Q: The target is a cadherin domain of human Cadherin-23: FTSDSAVSIPEDCPVGQRVATVKAWDPDAGSNGQVVFSLASGNIAGAFEIVTTNDSIGEVFVARPLDREELDHYILQVVASDRGTPPRKKDHILQVTILDINDNPPVI

The starting minibinder is: SSAKVRRDARIELYAWEMMRELKKMIKELEEKRKKADKDDLDEVERQIKILKKYYKKYARILKRALKKLAAYAHQ

Modelled complex:
Amino acid sequence: FTSDSAVSIPEDCPVGQRVATVKAWDPDAGSNGQVVFSLASGNIAGAFEIVTTNDSIGEVFVARPLDREELDHYILQVVASDRGTPPRKKDHILQVTILDINDNPPVI
Amino acid sequence: SSAKVRRDARIELYAWEMMRELKKMIKELEEKRKKADKDDLDEVERQIKILKKYYKKYARILKRALKKLAAYAHQ
């Protein structure tokens, strides 16, 4: 499986919409132990959330309304942490570009 | 107007927060680079380059927002 590394979404993307899928490891590498996904860095103002949908897959959702004029690009550090001793962590960098669905109208 | 000021203040805040988080991620990758073997080095360097690109982008955005906020204060 291939993790998403860069996605583009419109600024009017509704809260709750899935925007990306990430996978913790290559199946050829072996282990499918329990994995927990988190957004460790880059999730400015809590714009996104990630949920673990099974032991090896995380899905990223919009958690708050987006405004491209305030921030048009997010660099999210996705961390998958297993239950090893000590826990092993893998990082994935996910770029989210917020697309303008319209030119900004004049502010009146 | 206060609406413009509030928007530029949010732009400044969010750019500053993104730069702070990028700086943290860059530091972590630079430590990883010191320990990377030959097979991992190219990917770590690629990731550092991407993060530095966006750090510079948000530095420019922050500078512009600060200049606008300072201009409002001189009115």
């Amino acid at each position: 499986f291939t993790s998403d590394s860069a996605v583009s979404i419109p600024e009017d993307c509704p809260v709750g919409q899935r925007v990306a899928t990430v996978k913790a490891w290559d199946p050829d590498a072996g282990s499918n132990g329990q994995v927990v996904f988190s957004l460790a860095s880059g999730n400015i103002a809590g714009a996104f959330e990630i949920v673990t949908t099974n032991d090896s897959i995380g899905e990223v959702f919009v958690a708050r309304p987006l405004d491209r004029e305030e921030l048009d690009h997010y660099i999210l550090q996705v961390v998958a942490s297993d239950r090893g001793t000590p826990p092993r962590k893998k990082d994935h960098i996910l770029q989210v570009t917020i697309l303008d669905i319209n030119d900004n109208p004049p502010v009146i | 107007s206060s609406a413009k000021v509030r928007r530029d203040a949010r732009i400044e805040l969010y750019a500053w927060e993104m730069m702070r988080e990028l700086k943290k991620m860059i530091k972590e990758l630079e430590e990883k680079r010191k320990k990377a073997d030959k097979d991992d080095l190219d990917e770590v360097e690629r990731q550092i380059k991407i993060l530095k690109k966006y750090y510079k982008k948000y530095a420019r955005i922050l500078k512009r927002a600060l200049k606008k906020l300072a201009a409002y204060a001189h009115q």

A: Every binding outcome here comes from evaluating the interface of a predicted structure, so structures and outcomes alike are computed, not measured.

Q: Binder Glu17, on helix 1, rests against target Ile44. Tell me what E17L does to predicted affinity.

A: Leaves it about unchanged, so the starting design remains the current lead. Leucine also meets Ile44, while binder Arg7 and Ile11 lose some contact with the target.

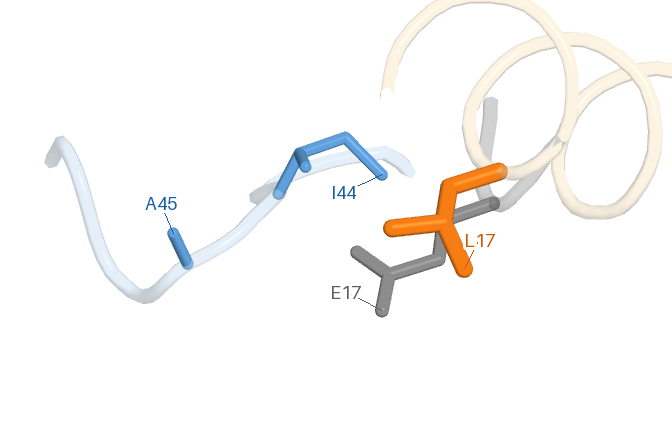
E17L beside target Ile44 and Ala45, with the old side chain gray, the new one orange and target residues blue. Dashes in these pictures mark polar contacts in a single prediction; the description keeps to bonds found in a majority of the models.

Q: Binder Glu21 touches target Ser41 and Gly42, hydrogen-bonding to the latter's backbone. What is the expected outcome of E21D?

A: Likely improved binding, and this variant becomes the current lead. Aspartate keeps the same contacts; its shorter side chain may hold that hydrogen bond with less flexibility.

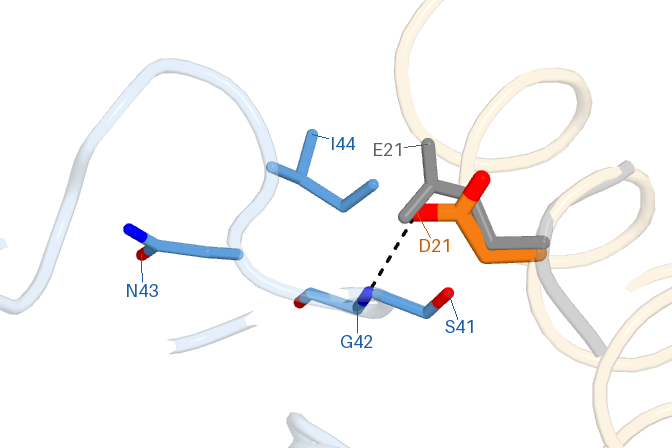
E21D with target Ser41, Gly42, Asn43 and Ile44.

Q: Binder Met18 lies against target Gly42, Ile44 and Tyr74. Does M18A strengthen or weaken the modelled complex?

A: Does neither, so methionine stays. Alanine only grazes Ile44, suggesting that methionine's packing is dispensable.

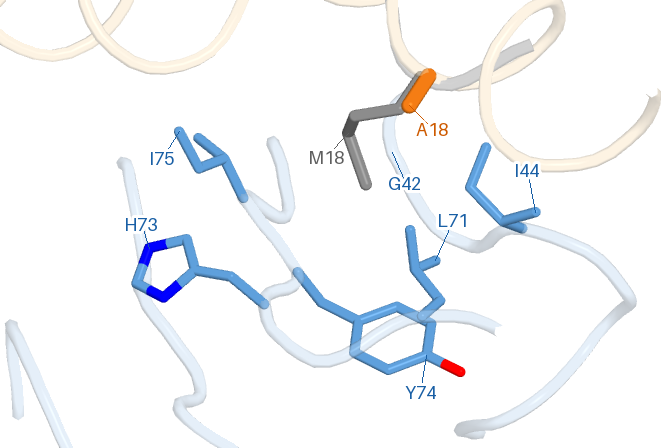
M18A with target Gly42, Ile44, Tyr74 and their neighbours.

Q: On helix 2, binder Leu51 touches target Ile75. Binder Tyr58 meets target Leu71 and hydrogen-bonds to Asp72 and the His73 backbone. What do L51F and Y58N together do to predicted affinity?

A: Leave it about the same, and the pair is dropped. Phenylalanine reaches target Ile75 and Ile93, while asparagine hydrogen-bonds to His73. The mutations could be individually neutral or offset each other.

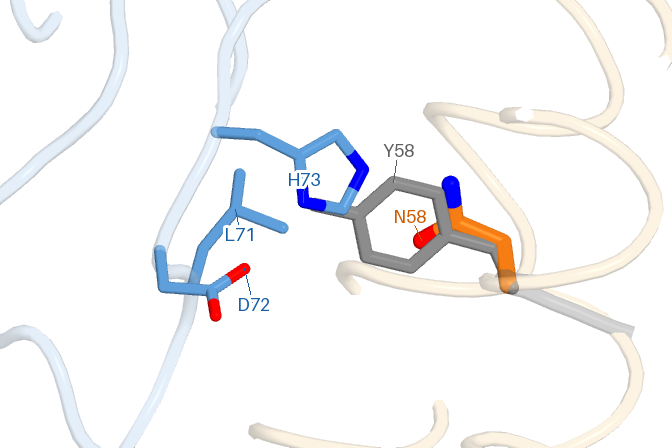
Y58N with target Leu71, Asp72 and His73.

Q: Binder Asp21 sits against target Ser41 and bonds to the Gly42 backbone. Report the expected outcome of D21L.

A: Likely much impaired relative to the current lead. Leucine only brushes target Ser41, Gly42 and Ile75, and binder Met18 and Met25 lose some packing. Its side chain cannot hydrogen-bond, which probably loosens the hold on this loop.

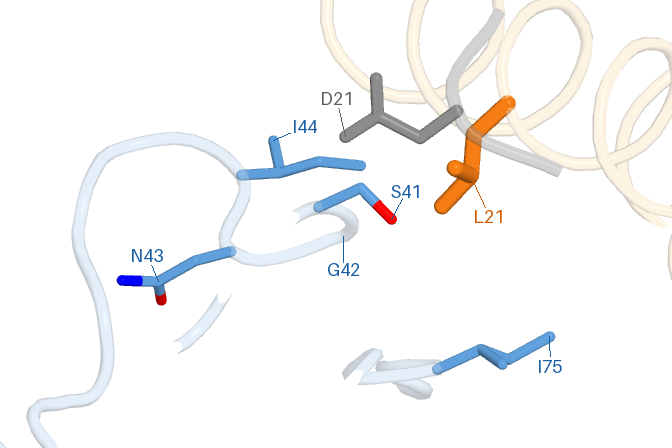
D21L with target Ser41 through Ile44, and Ile75.

Q: Binder Met25 contacts target Ser41, Ile75 and Gln77. Does M25I strengthen or weaken the predicted complex?

A: Neither, so it is not kept. Isoleucine retains Ser41 and Gln77, apparently enough without Ile75.

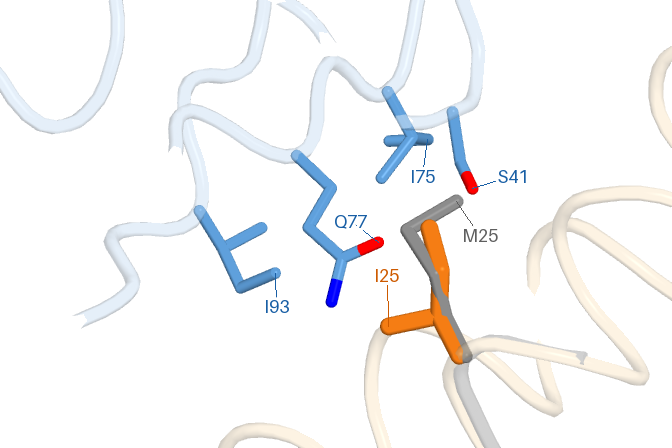
M25I with target Ser41, Ile75, Gln77 and Ile93.

Q: Binder Leu22 leans on target Ile75. Tell me what L22W does to computed affinity.

A: Lowers it sharply. Tryptophan still meets Ile75, and contacts even appear elsewhere, so the contacts do not explain the drop. The large ring may fit poorly here.

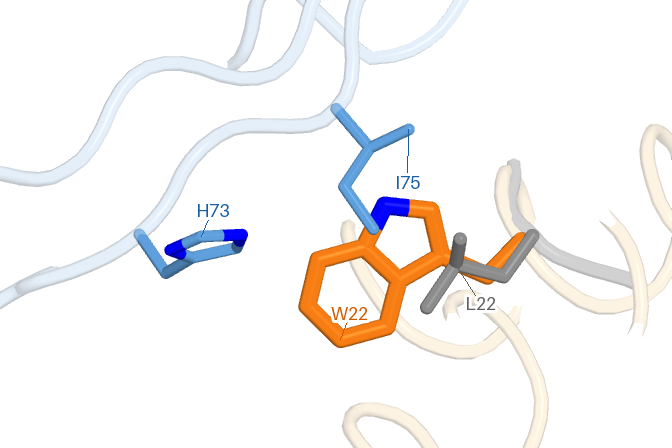
L22W with target His73 and Ile75.

Q: Binder Gln47 grazes target Ile93, and binder Tyr58 engages target Leu71, Asp72 and His73. What is expected of Q47N with Y58N?

A: Likely improved binding, and both join E21D in the current lead. Binder Asn47 still only skims Ile93, and Asn58 hydrogen-bonds to His73. Binder Ile50 gains packing against target Gln95, while binder Glu17 and Leu51 lose theirs. Smaller side chains may let helix 2 settle differently, but neither mutation can take the credit alone.

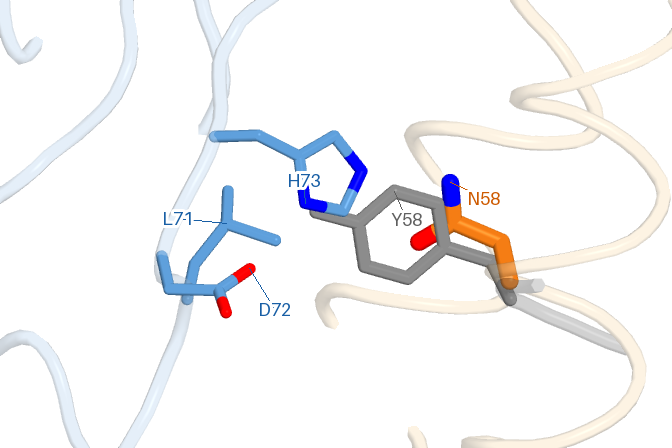
Y58N beside target Leu71, Asp72 and His73.

Q: Binder Arg7 forms salt bridges with target Asp67 and Glu69, and binder Arg10 with target Glu70. Do R7M and R10E strengthen or weaken the modelled complex?

A: They do neither, and the arginines stay. Methionine lies against Glu69 and Glu70, while the new glutamate puts a like charge near Glu70. The contacts do not explain this tolerance, though exposed salt bridges often contribute little.

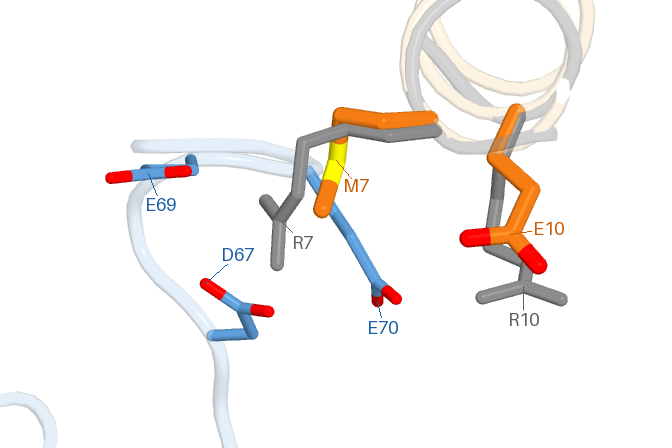
R7M and R10E with target Asp67, Glu69 and Glu70.

Q: Binder Ile50 rests on target Gln95. What does I50L do to predicted affinity?

A: Leaves it essentially unchanged, so isoleucine stays. Leucine hardly reaches Gln95, suggesting that this contact matters little by itself.

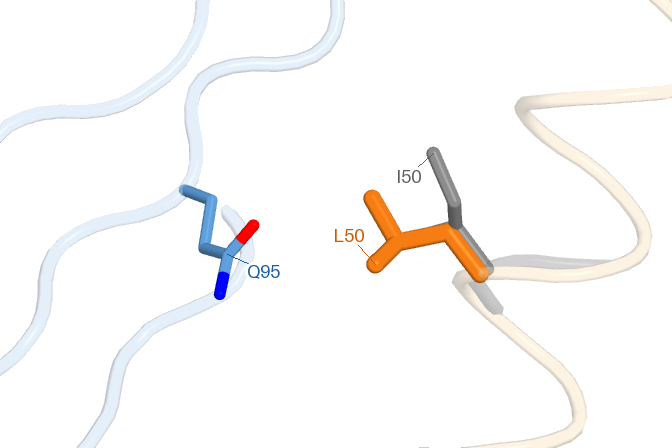
I50L with target Gln95.

Q: Binder Asn58 hydrogen-bonds to target His73. Report the expected outcome of N58H.

A: Likely impaired relative to the current lead. Histidine makes only glancing contact with target Leu71 and His73, and binder Ile50 and Lys57 lose packing. The missing hydrogen bond is a plausible cause.

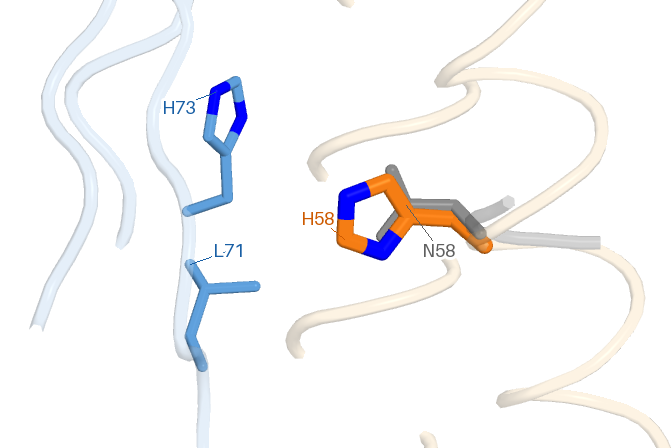
N58H with target Leu71 and His73.

Q: Binder Glu17 now just brushes target Ile44, while binder Asn58 bonds to target His73. Does E17D with N58E strengthen or weaken the predicted complex?

A: Weakens it. Aspartate settles against Ile44, but glutamate loses the His73 bond, and binder Tyr54 loses its bond to target Gln95. The resemblance to N58H points toward position 58, although E17D may contribute.

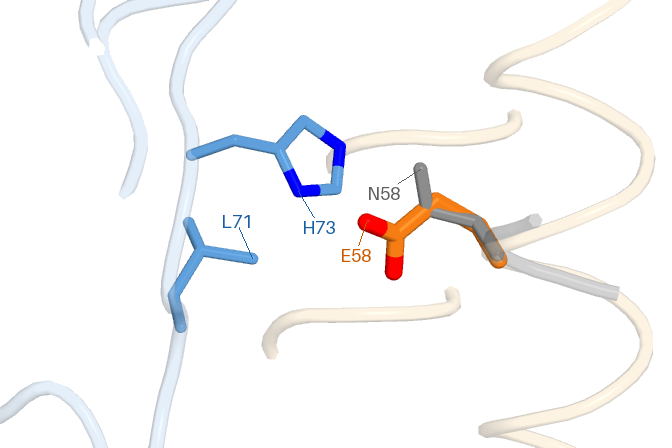
N58E with target Leu71 and His73.

Q: Binder Lys57 forms a salt bridge with target Asp72 and touches His73. Tell me what K57G does to computed affinity.

A: Leaves it about the same, and lysine stays. Glycine makes no lasting contact, so this salt bridge also seems dispensable.

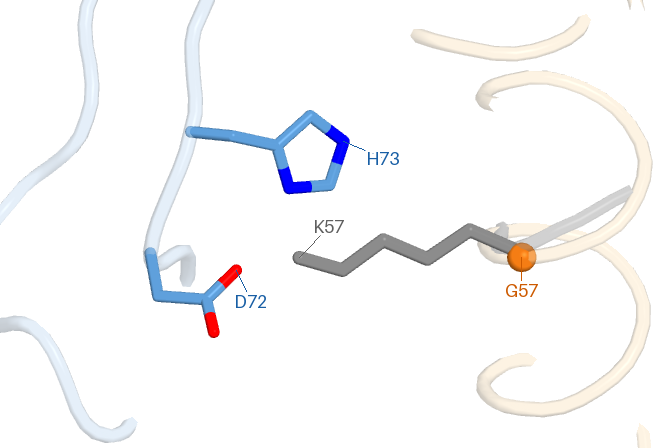
K57G with target Asp72 and His73.

Q: Binder Asp42 and Val44, on helix 2, have no consistent contact with the target. What is the expected outcome of D42E with V44I?

A: Likely comparable to the current lead, so neither is kept. Both conservative replacements remain off the interface. A salt bridge appears between binder Lys32 and target Asp91 without evident benefit.

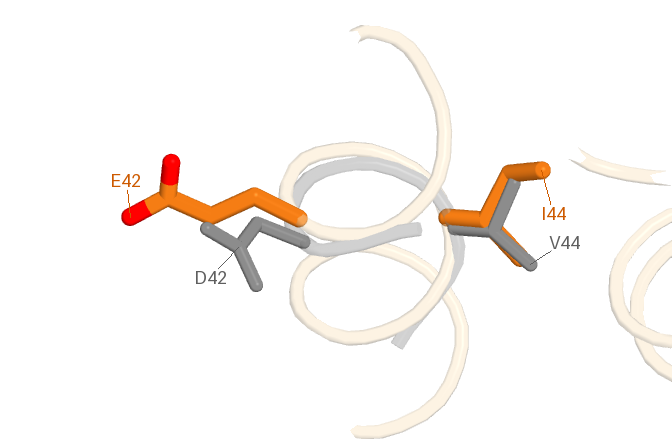
D42E and V44I on the binder, with no target residue near enough to draw.

Q: Binder Arg7 pairs with target Asp67 and Glu69. Does R7Y strengthen or weaken the modelled complex?

A: Weakens it. Tyrosine hydrogen-bonds to Glu69 and lies against it and Glu70, while binder Tyr54 loses its bond to target Gln95. Lost salt bridges alone are an unlikely cause, since the variant carrying R7M tolerates that. The rigid ring may shift the binder's seating.

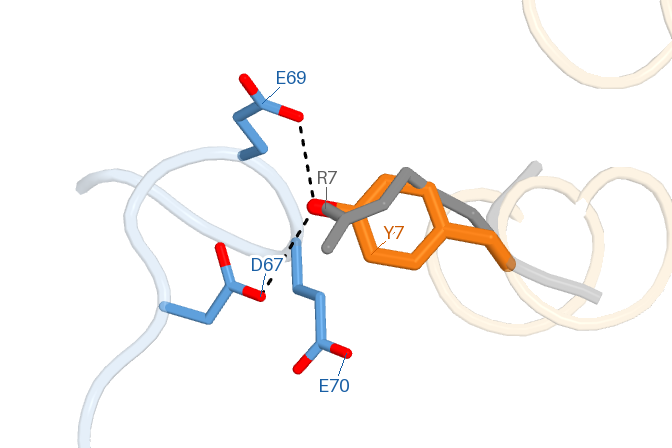
R7Y with target Asp67, Glu69 and Glu70.

Q: Binder Met18 nestles among target Gly42, Ile44, Tyr74 and Ile75, and binder Lys24 hydrogen-bonds to target Ser41. What do M18Y and K24L do to predicted affinity?

A: Lower it greatly. Tyrosine contacts target Ile44, Leu71, His73 and Tyr74, hydrogen-bonding to His73 and the backbones of His73 and Ile75. Leucine loses touch with the target, and binder Tyr14, Tyr54 and Lys57 each give up a contact. Crowding by the ring, loss of the Ser41 bond, or both could be responsible.

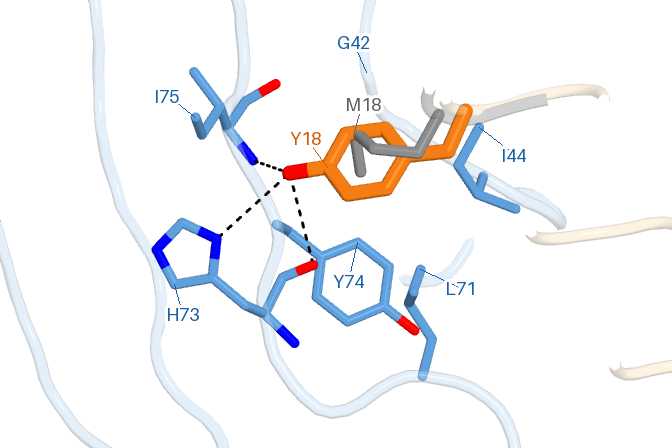
M18Y with target Gly42, Ile44, Leu71 and His73 through Ile75.

Q: Which variant is best overall?

A: The one carrying E21D, Q47N and Y58N. Its interface is confidently modelled, and it is predicted to bind far better than the start: SSAKVRRDARIELYAWEMMRDLKKMIKELEEKRKKADKDDLDEVERNIKILKKYYKKNARILKRALKKLAAYAHQ

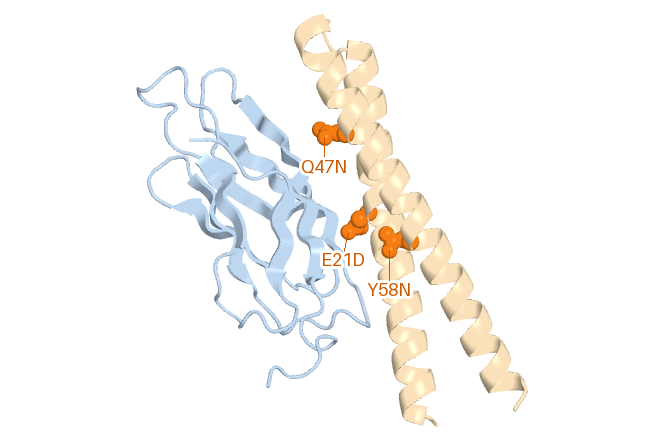
The final complex, with the target pale blue, the binder pale orange and side chains that differ from the start as orange spheres.

Q: What does this target want from a binder?

A: The predictions favor short polar side chains at two binder positions: Asp21, bonding to the backbone of target Gly42, and Asn58, bonding to target His73. The gain with Asn58 appears alongside binder Asn47, but not alongside Phe51.

Around them, binder Tyr14, Met18, Leu22, Met25 and Tyr54 cover the surface around target Ile44 and Ile75. Moderate hydrophobic side chains suit positions 18, 22 and 25, with alanine tolerated at 18; the two tyrosines are untested. The salt bridges from binder positions 7, 10 and 57 look less important.

The predictions disfavor leucine at binder position 21, tryptophan at 22, tyrosine at 7 and histidine at 58, as well as E17D with N58E and M18Y with K24L. Overall, they favor well-placed hydrogen bonds and modest packing over added bulk.